# Mutations in a minibinder against a Sordariales SH3 domain-containing protein

The target is an SH3 domain-containing protein from Sordariales.

Target sequence: MKLAPTITFAALLAPGSSAAVSDTRQADKVCSVSGTSSYVNCRAGPGRDYATVRGVQPAQQFSVQCMRDGEAIDGEKAWGYIPAWHCWLAMRWTDLGCKRALETCST

Starting binder sequence: QNLEALLEKVKNSSPAEVVGEIYQLIKNADIEKMSREDLELMLRVLEEFRDKLKKDIKEAGNSDIKESLRVVEKKIAELKRALQ

Co-folded model of the target and the binder:
């Protein structure tokens, strides 16, 4: 009764592809500004040379989609992308949990 | 839509909520083509924003808020010269 070959052929093709598409972006991480009592700039790119898009207040919550390295701020190179505002925030100023399990931006 | 609406928004919002619009105003304004009335309104907008920044800096200003203050004060001086 080694009919498994039939199932093996079909089963291997379908699930993997769907799971890869379900590679829906990691759910955005809810973070907050920490370590400062004044606002921090959210910028058009991951560095202080990029134009300010808006400010973010201490304890204000926001969703971070991914992170990438940019200009180091106090030794922290990671910058988080906030899709709601289309801007980058230095993760020097995020709560400590913000970076945990956060994916790297593909671009 | 206009400088009067922005002035009201600056009065009623935190600096963080409006700093992006202030930067866009500074970037996009053509002082040489603006009426005196609009130059005076822009000056009032920037002075209101600057005053709010100064209050926030007293508690613990970081480099971002200090840079915003420097940018705004430079433009205020430029507007005052244009209005002389």
């Amino acid at each position: 009764m080694k009919l498994a070959p039939t199932i093996t052929f079909a089963a291997l093709l379908a699930p993997g592809s769907s799971a890869a598409v379900s590679d829906t972006r990691q759910a955005d991480k809810v973070c907050s500004v920490s370590g400062t009592s004044s606002y921090v700039n959210c910028r058009a790119g991951p560095g202080r040379d990029y134009a300010t898009v808006r400010g973010v207040q201490p304890a204000q919550q926001f969703s971070v989609q991914c992170m990438r390295d940019g200009e180091a701020i106090d030794g922290e190179k990671a910058w988080g992308y906030i899709p709601a505002w289309h801007c980058w925030l230095a993760m020097r100023w995020t709560d400590l949990g913000c970076k945990r399990a956060l994916e790297t931006c593909s671009t | 839509q206009n400088l009067e609406a922005l002035l009201e928004k600056v009065k009623n919002s935190s600096p963080a909520e409006v700093v992006g619009e202030i930067y866009q105003l500074i970037k996009n304004a053509d002082i040489e083509k603006m009426s005196r009335e609009d130059l005076e309104l822009m000056l009032r907008v920037l002075e209101e924003f600057r005053d709010k920044l100064k209050k926030d800096i007293k508690e613990a200003g970081n480099s971002d808020i200090k840079e915003s203050l420097r940018v705004v004060e430079k433009k205020i001086a430029e507007l005052k010269r244009a209005l002389q």

All structures and outcomes here are computed predictions rather than laboratory measurements.

## S14N, L53V and I65Y

Together, S14N, L53V and I65Y are predicted to weaken binding greatly relative to the starting design, which remains the reference. In that design, binder Ser14 hydrogen-bonds to target Gln57, while binder Leu53 and Ile65 rest against target Tyr39, with Ile65 also meeting Ser38. The variant alters all three side chains and cannot be placed reliably on the target, so no one mutation can be blamed.

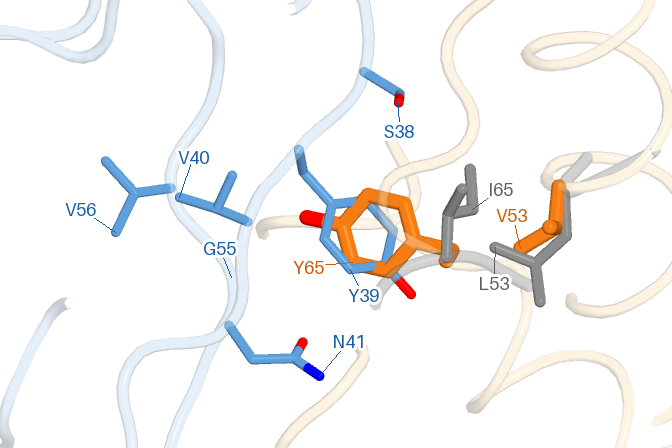
I65Y and L53V are overlaid on the reference pose near target Ser38 and Tyr39, with old side chains gray, new ones orange and target residues blue. Only one of the repeated predictions is pictured each time, with dashes for its possible hydrogen bonds; the text follows the consensus of the predictions, so the two can differ.

## G61I

G61I alone produces a large predicted loss and is discarded. Binder Gly61 lies in a loop without lasting target contact, and the variant has no dependable pose, so contacts do not explain the result. The loop may need a backbone shape that glycine adopts more easily than branched isoleucine.

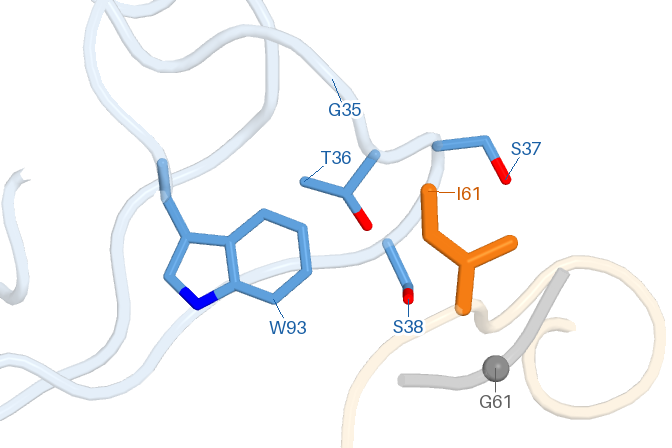
G61I is overlaid on the reference pose near target Thr36, Ser37, Ser38 and Trp93.

## S68D

S68D is predicted to strengthen binding, and this variant becomes the reference. Ser68, in binder helix 4, hydrogen-bonds to target Tyr39; aspartate keeps that bond and adds one to target Asn41. Its two carboxylate oxygens can serve separate partners, which plausibly outweighs the lost contact between binder Val19 and target Tyr39.

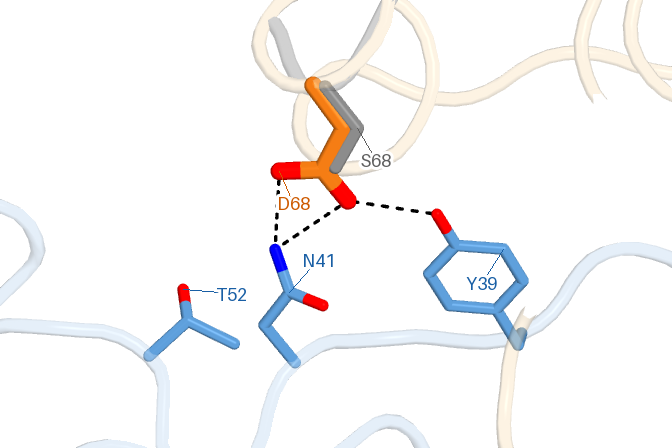
S68D is shown with target Tyr39, Asn41 and Thr52.

## G20L and I65W

A large predicted loss follows from G20L with I65W, and neither is kept. Gly20, in binder helix 2, only grazes target Thr52, Val53 and Arg54, while binder Ile65 already lies against target Ser38 and Tyr39. Added bulk could crowd either site, but the variant's placement is too uncertain to show this.

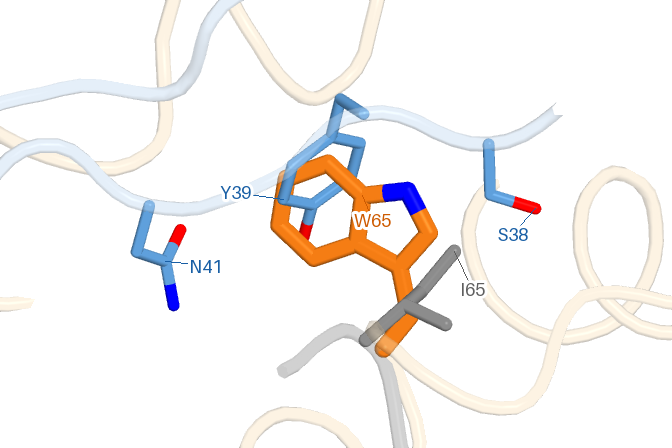
I65W is overlaid on the reference pose beside target Ser38, Tyr39 and Asn41.

## A16S and F49Y

The pair A16S and F49Y is predicted to weaken binding, so the reference stands. Binder Ser16 preserves alanine's contacts with target Tyr39, Gly55 and Gln57 and adds a hydrogen bond to Gln57. In binder helix 3, Tyr49 hydrogen-bonds to target Tyr39, which phenylalanine only brushes. The new bonds may fail to repay the cost of taking the hydroxyl groups out of water.

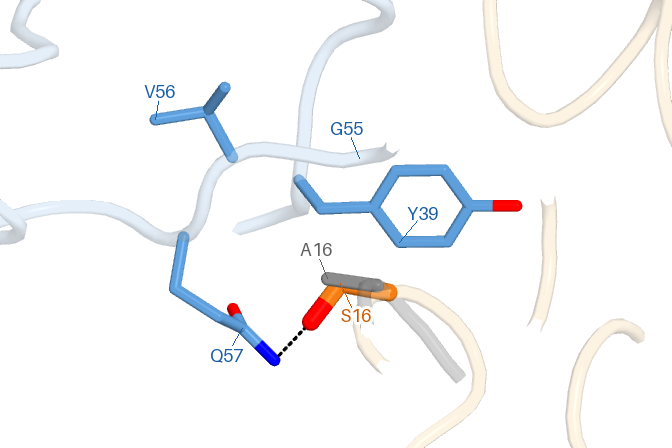
A16S is shown with target Tyr39, Gly55, Val56 and Gln57.

## V19Q and I65A

V19Q with I65A gives a predicted gain, and both are carried forward. Binder residue 19 trades contact with target Thr52 and Arg54 for packing and a hydrogen bond with Tyr39. The smaller binder Ala65 still meets Tyr39 but releases target Ser38.

Elsewhere, binder Tyr23 reaches target Ala51 and binder Asp68 settles against Tyr39, while binder Asn62 loses its hydrogen bonds to target Thr36 and Tyr39. A closer fit around Tyr39 may account for the gain, though the two mutations' contributions cannot be separated.

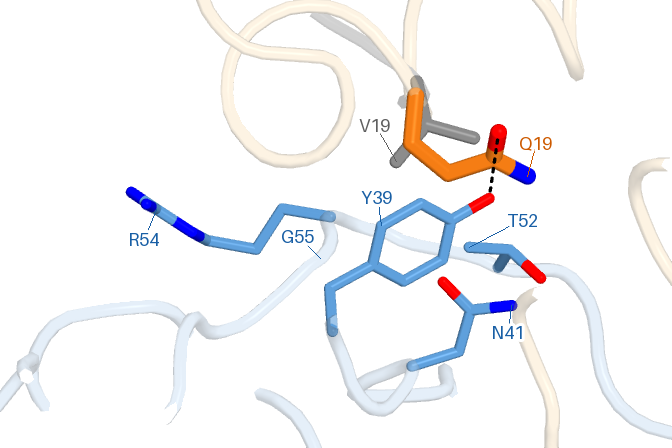
V19Q is shown with target Tyr39, Thr52 and Arg54.

## A16V

On this reference, A16V is predicted to weaken binding sharply and is not adopted. Ala16, in binder helix 2, nestles among target Tyr39, Gly55 and Gln57, close enough for a backbone-to-backbone hydrogen bond with Gly55. No trustworthy complex emerges for the variant. Valine's extra methyl groups may not fit alongside the current neighbouring side chains.

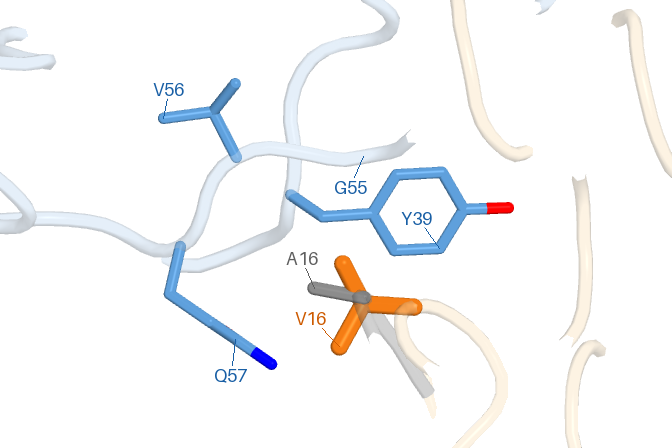
A16V is shown with target Tyr39, Gly55, Val56 and Gln57.

## N62I and D68I

Combining N62I and D68I causes a large predicted loss, leaving the reference unchanged. Binder Asn62 only skims target Trp93, whereas binder Asp68 makes hydrogen bonds to target Tyr39 and Asn41 that an isoleucine side chain cannot. Their removal is a likely cause, but the variant's pose is uncertain and neither mutation is tested alone.

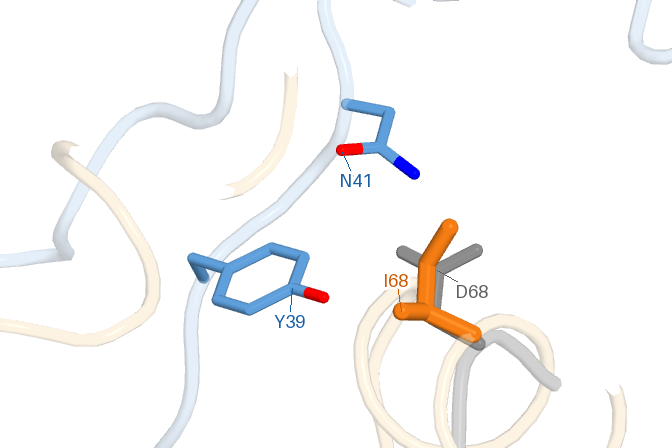
D68I is overlaid on the reference pose beside target Tyr39 and Asn41.

## P15K and Y23F

P15K and Y23F together are predicted to weaken binding greatly and are dropped. In the reference, binder Pro15 touches target Tyr39, and binder Tyr23 lies over target Ala51 and Thr52. The variant puts a flexible, charged residue near the start of helix 2 and removes a hydroxyl farther along. Without a reliable pose, the role of each is unclear.

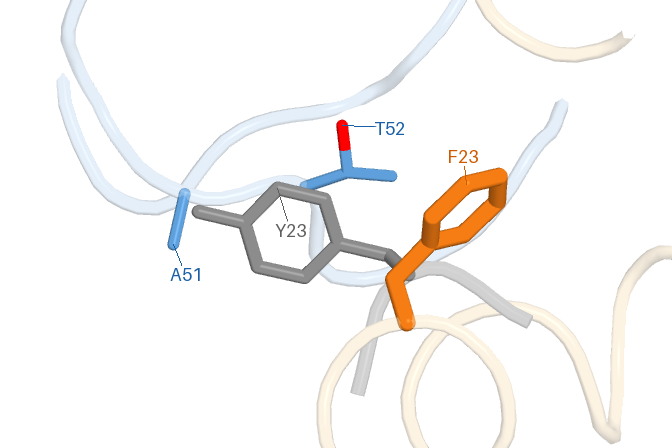
Y23F is shown with target Ala51 and Thr52.

## A16V and Q19V

A16V paired with Q19V yields a predicted gain and sets a new reference. Binder Val16 loses the backbone hydrogen bond to target Gly55 but keeps alanine's packing partners and adds target Val56. Binder residue 19 leaves target Tyr39 for Thr52. New hydrogen bonds also join binder Glu59 to the backbone of target Ser37, and binder Asn62 to target Asp74.

This variant differs from the single A16V variant only at position 19. Val16 is therefore favored beside Val19 but not Gln19, perhaps because these positions, about one helical turn apart, compete for room near target Tyr39.

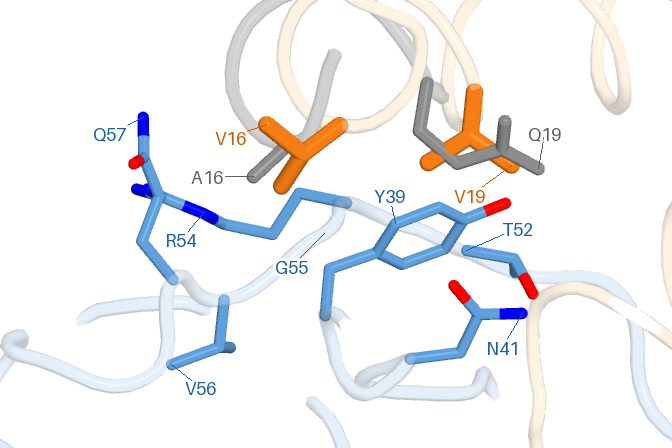
A16V and Q19V are shown with target Tyr39, Thr52, Gly55, Val56 and Gln57.

## Y23F

By itself, Y23F is predicted to weaken binding, so tyrosine stays. Binder Tyr23 contacts target Ala51 and Thr52, whereas phenylalanine only grazes Thr52, and binder Val19 loses its contact with that threonine. The hydroxyl seems to help seat helix 2, although no hydrogen bond from it to the target is seen.

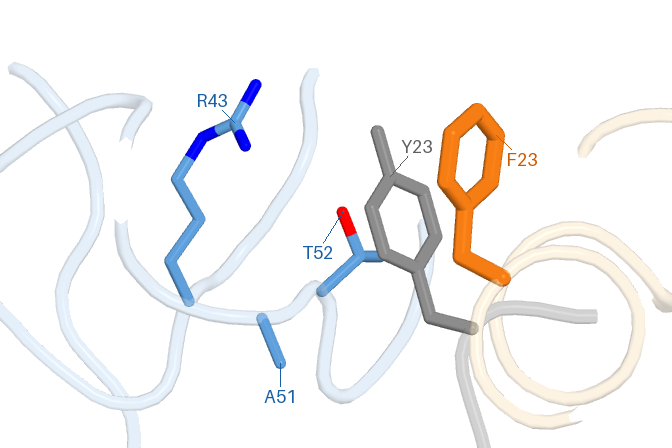
Y23F is shown with target Arg43, Ala51 and Thr52.

## F49M and S63Y

The variant with F49M and S63Y shows a large predicted loss and is set aside. Binder Phe49 and Ser63 lightly touch target Tyr39 and Trp93, respectively, and neither replacement holds a contact. Binder Leu53 also leaves Tyr39, and binder Glu59 loses its bonds to target Ser37, although binder Asn62 gains bonds to target Ser38 and the Tyr39 backbone. The effect may be indirect, through a shift of helix 3 and the following loop.

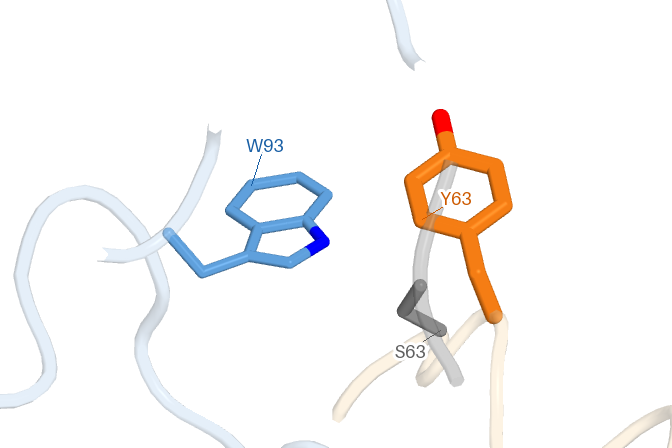
S63Y is shown with target Trp93.

## F49Q, A65H and E67Q

F49Q, A65H and E67Q are jointly predicted to weaken binding substantially, and none is retained. Binder His65 adds packing and a hydrogen bond with target Ser38. Binder residue 67 exchanges packing against target Arg48 for hydrogen bonds to its backbone and to target Arg43.

However, binder Gln49 holds no target contact, binder Tyr23 leaves target Ala51, and binder Glu59 releases target Ser37. Bulk at position 65, polarity at 49 or the removal of a negative charge near two arginines could each outweigh the new bonds.

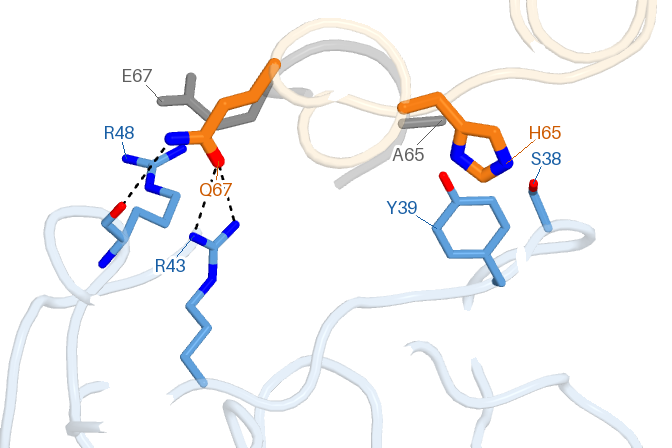
A65H and E67Q are shown with target Ser38, Tyr39, Arg43 and Arg48.

## S63E and E67N

S63E with E67N brings a predicted loss, and the reference holds. Binder residue 63 loses its faint contact with target Trp93. The short, neutral binder Asn67 only brushes target Arg43 and Arg48, whereas glutamate leans against Arg48. As with F49M and S63Y, binder Leu53 and Glu59 let go of target Tyr39 and Ser37, while binder Asn62 engages target Ser38 and Tyr39. This recurring rearrangement may be a poor trade.

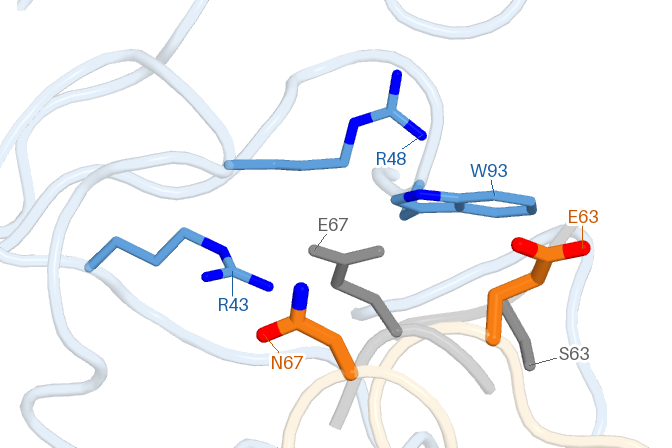
E67N and S63E are shown with target Arg43, Arg48 and Trp93.

## Y23S, N62D and D64E

Y23S, N62D and D64E together are predicted to strengthen binding, and all enter the reference. Binder Ser23 gives up target Ala51 but stays against Thr52 and hydrogen-bonds to its backbone. Binder Asp62 loses asparagine's bond to target Asp74. Binder Glu64 keeps aspartate's contact with target Val40 and its bond to the Asn41 backbone, and reaches Trp93, at the cost of packing with Asn41 and a salt bridge to Arg43.

Neighbours appear to compensate. Binder Asp68 takes over the salt bridge, and binder Lys27 meets target Ala51 and bonds to the Asp49 backbone, though binder Val19 leaves Thr52. The gain cannot be assigned to any single mutation.

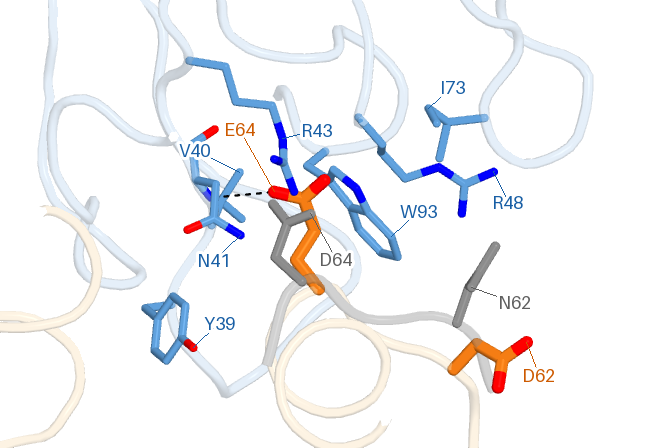
D64E and N62D are shown with target Val40, Asn41, Arg43 and Trp93.

## K27I, A65R and E67K

A large predicted loss accompanies K27I, A65R and E67K, which are rejected. Binder Ile27 still touches target Ala51 but cannot bond to the Asp49 backbone. Binder Arg65 lies against target Ser38 and Tyr39, and binder Lys67 against target Arg48, adding positive charge near the target's arginines. Binder Glu64 gains a salt bridge to target Arg43, but binder Glu59, Glu64 and Asp68 lose contacts with target Ser38, Val40 and Tyr39, respectively. Repulsion, crowding and the missing backbone bond are all plausible causes.

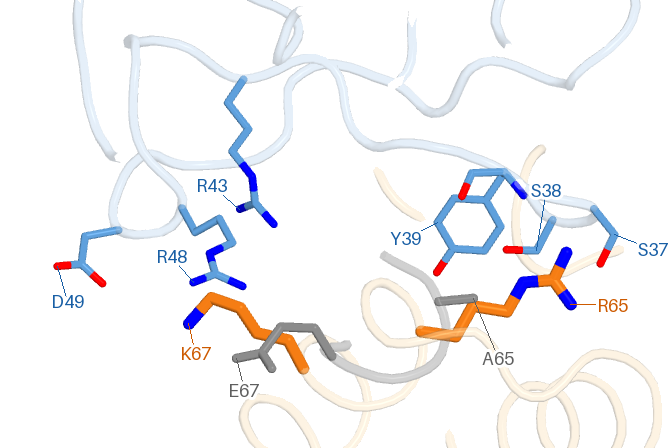
A65R and E67K are shown with target Ser38, Tyr39, Arg43 and Arg48.

## V19L and E64Y

V19L with E64Y is predicted to weaken binding greatly, and neither is kept. In the reference, binder Val19 now touches target Tyr39, while binder Glu64 meets target Val40 and Trp93 and bonds to the Asn41 backbone. The variant lacks a dependable pose. Leucine may crowd Tyr39, or tyrosine may be unable to replace the carboxylate.

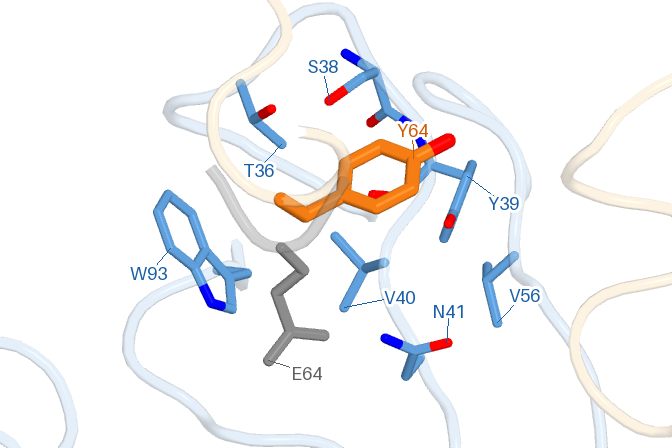
E64Y is overlaid on the reference pose near target Val40, Asn41 and Trp93.

## P15Y and D68E

P15Y and D68E give a large predicted loss and are not carried forward. Binder Pro15 only grazes target Tyr39, whereas binder Asp68 links target Tyr39, Asn41 and Arg43. Glutamate keeps the charge but may overshoot this network, and tyrosine may disturb the start of helix 2. The variant cannot be positioned with confidence, so both explanations remain open.

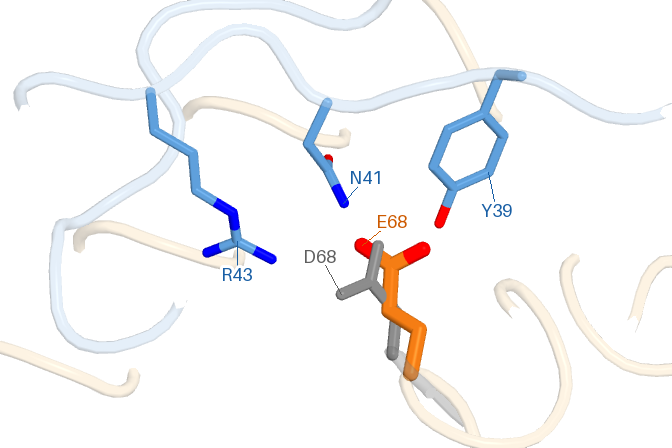
D68E is overlaid on the reference pose beside target Tyr39, Asn41 and Arg43.

## The resulting design and the target's preferences

The best design is the reference established by Y23S, N62D and D64E. It differs from the start by A16V, Y23S, N62D, D64E, I65A and S68D, has a confidently modelled interface, and is predicted to bind much more strongly.

Final binder sequence: QNLEALLEKVKNSSPVEVVGEISQLIKNADIEKMSREDLELMLRVLEEFRDKLKKDIKEAGDSEAKEDLRVVEKKIAELKRALQ

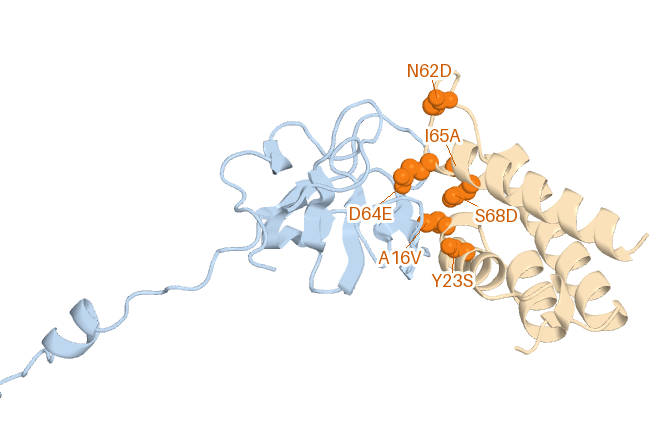
The whole final complex shows the target in pale blue and the binder in pale orange, with side chains that differ from the start as orange spheres.

The predictions favor a binder that surrounds target Tyr39 with small to medium nonpolar side chains, here Val16, Val19, Leu53 and Ala65, with positions 16 and 19 chosen together. Beside this cluster they favor acidic residues on helix 4. Binder Asp68, supported by a single-mutation gain, ties together target Tyr39, Asn41 and Arg43, while binder Glu64 bonds to the Asn41 backbone. Polar residues secure the edges: binder Ser23 and Lys27 bond to the target backbone at Thr52 and Asp49, and binder Glu59 to target Thr36 and Ser38.

Single mutations argue against isoleucine in place of binder Gly61, phenylalanine at 23, and Val16 alongside Gln19. Combined mutations suggest, less directly, avoiding bulky residues at binder position 65, replacements for Phe49 or Asp68, and removal of the negative charge at 67 near the target's arginines. Extra hydrogen bonds do not ensure a predicted gain, particularly when existing contacts are lost as they form.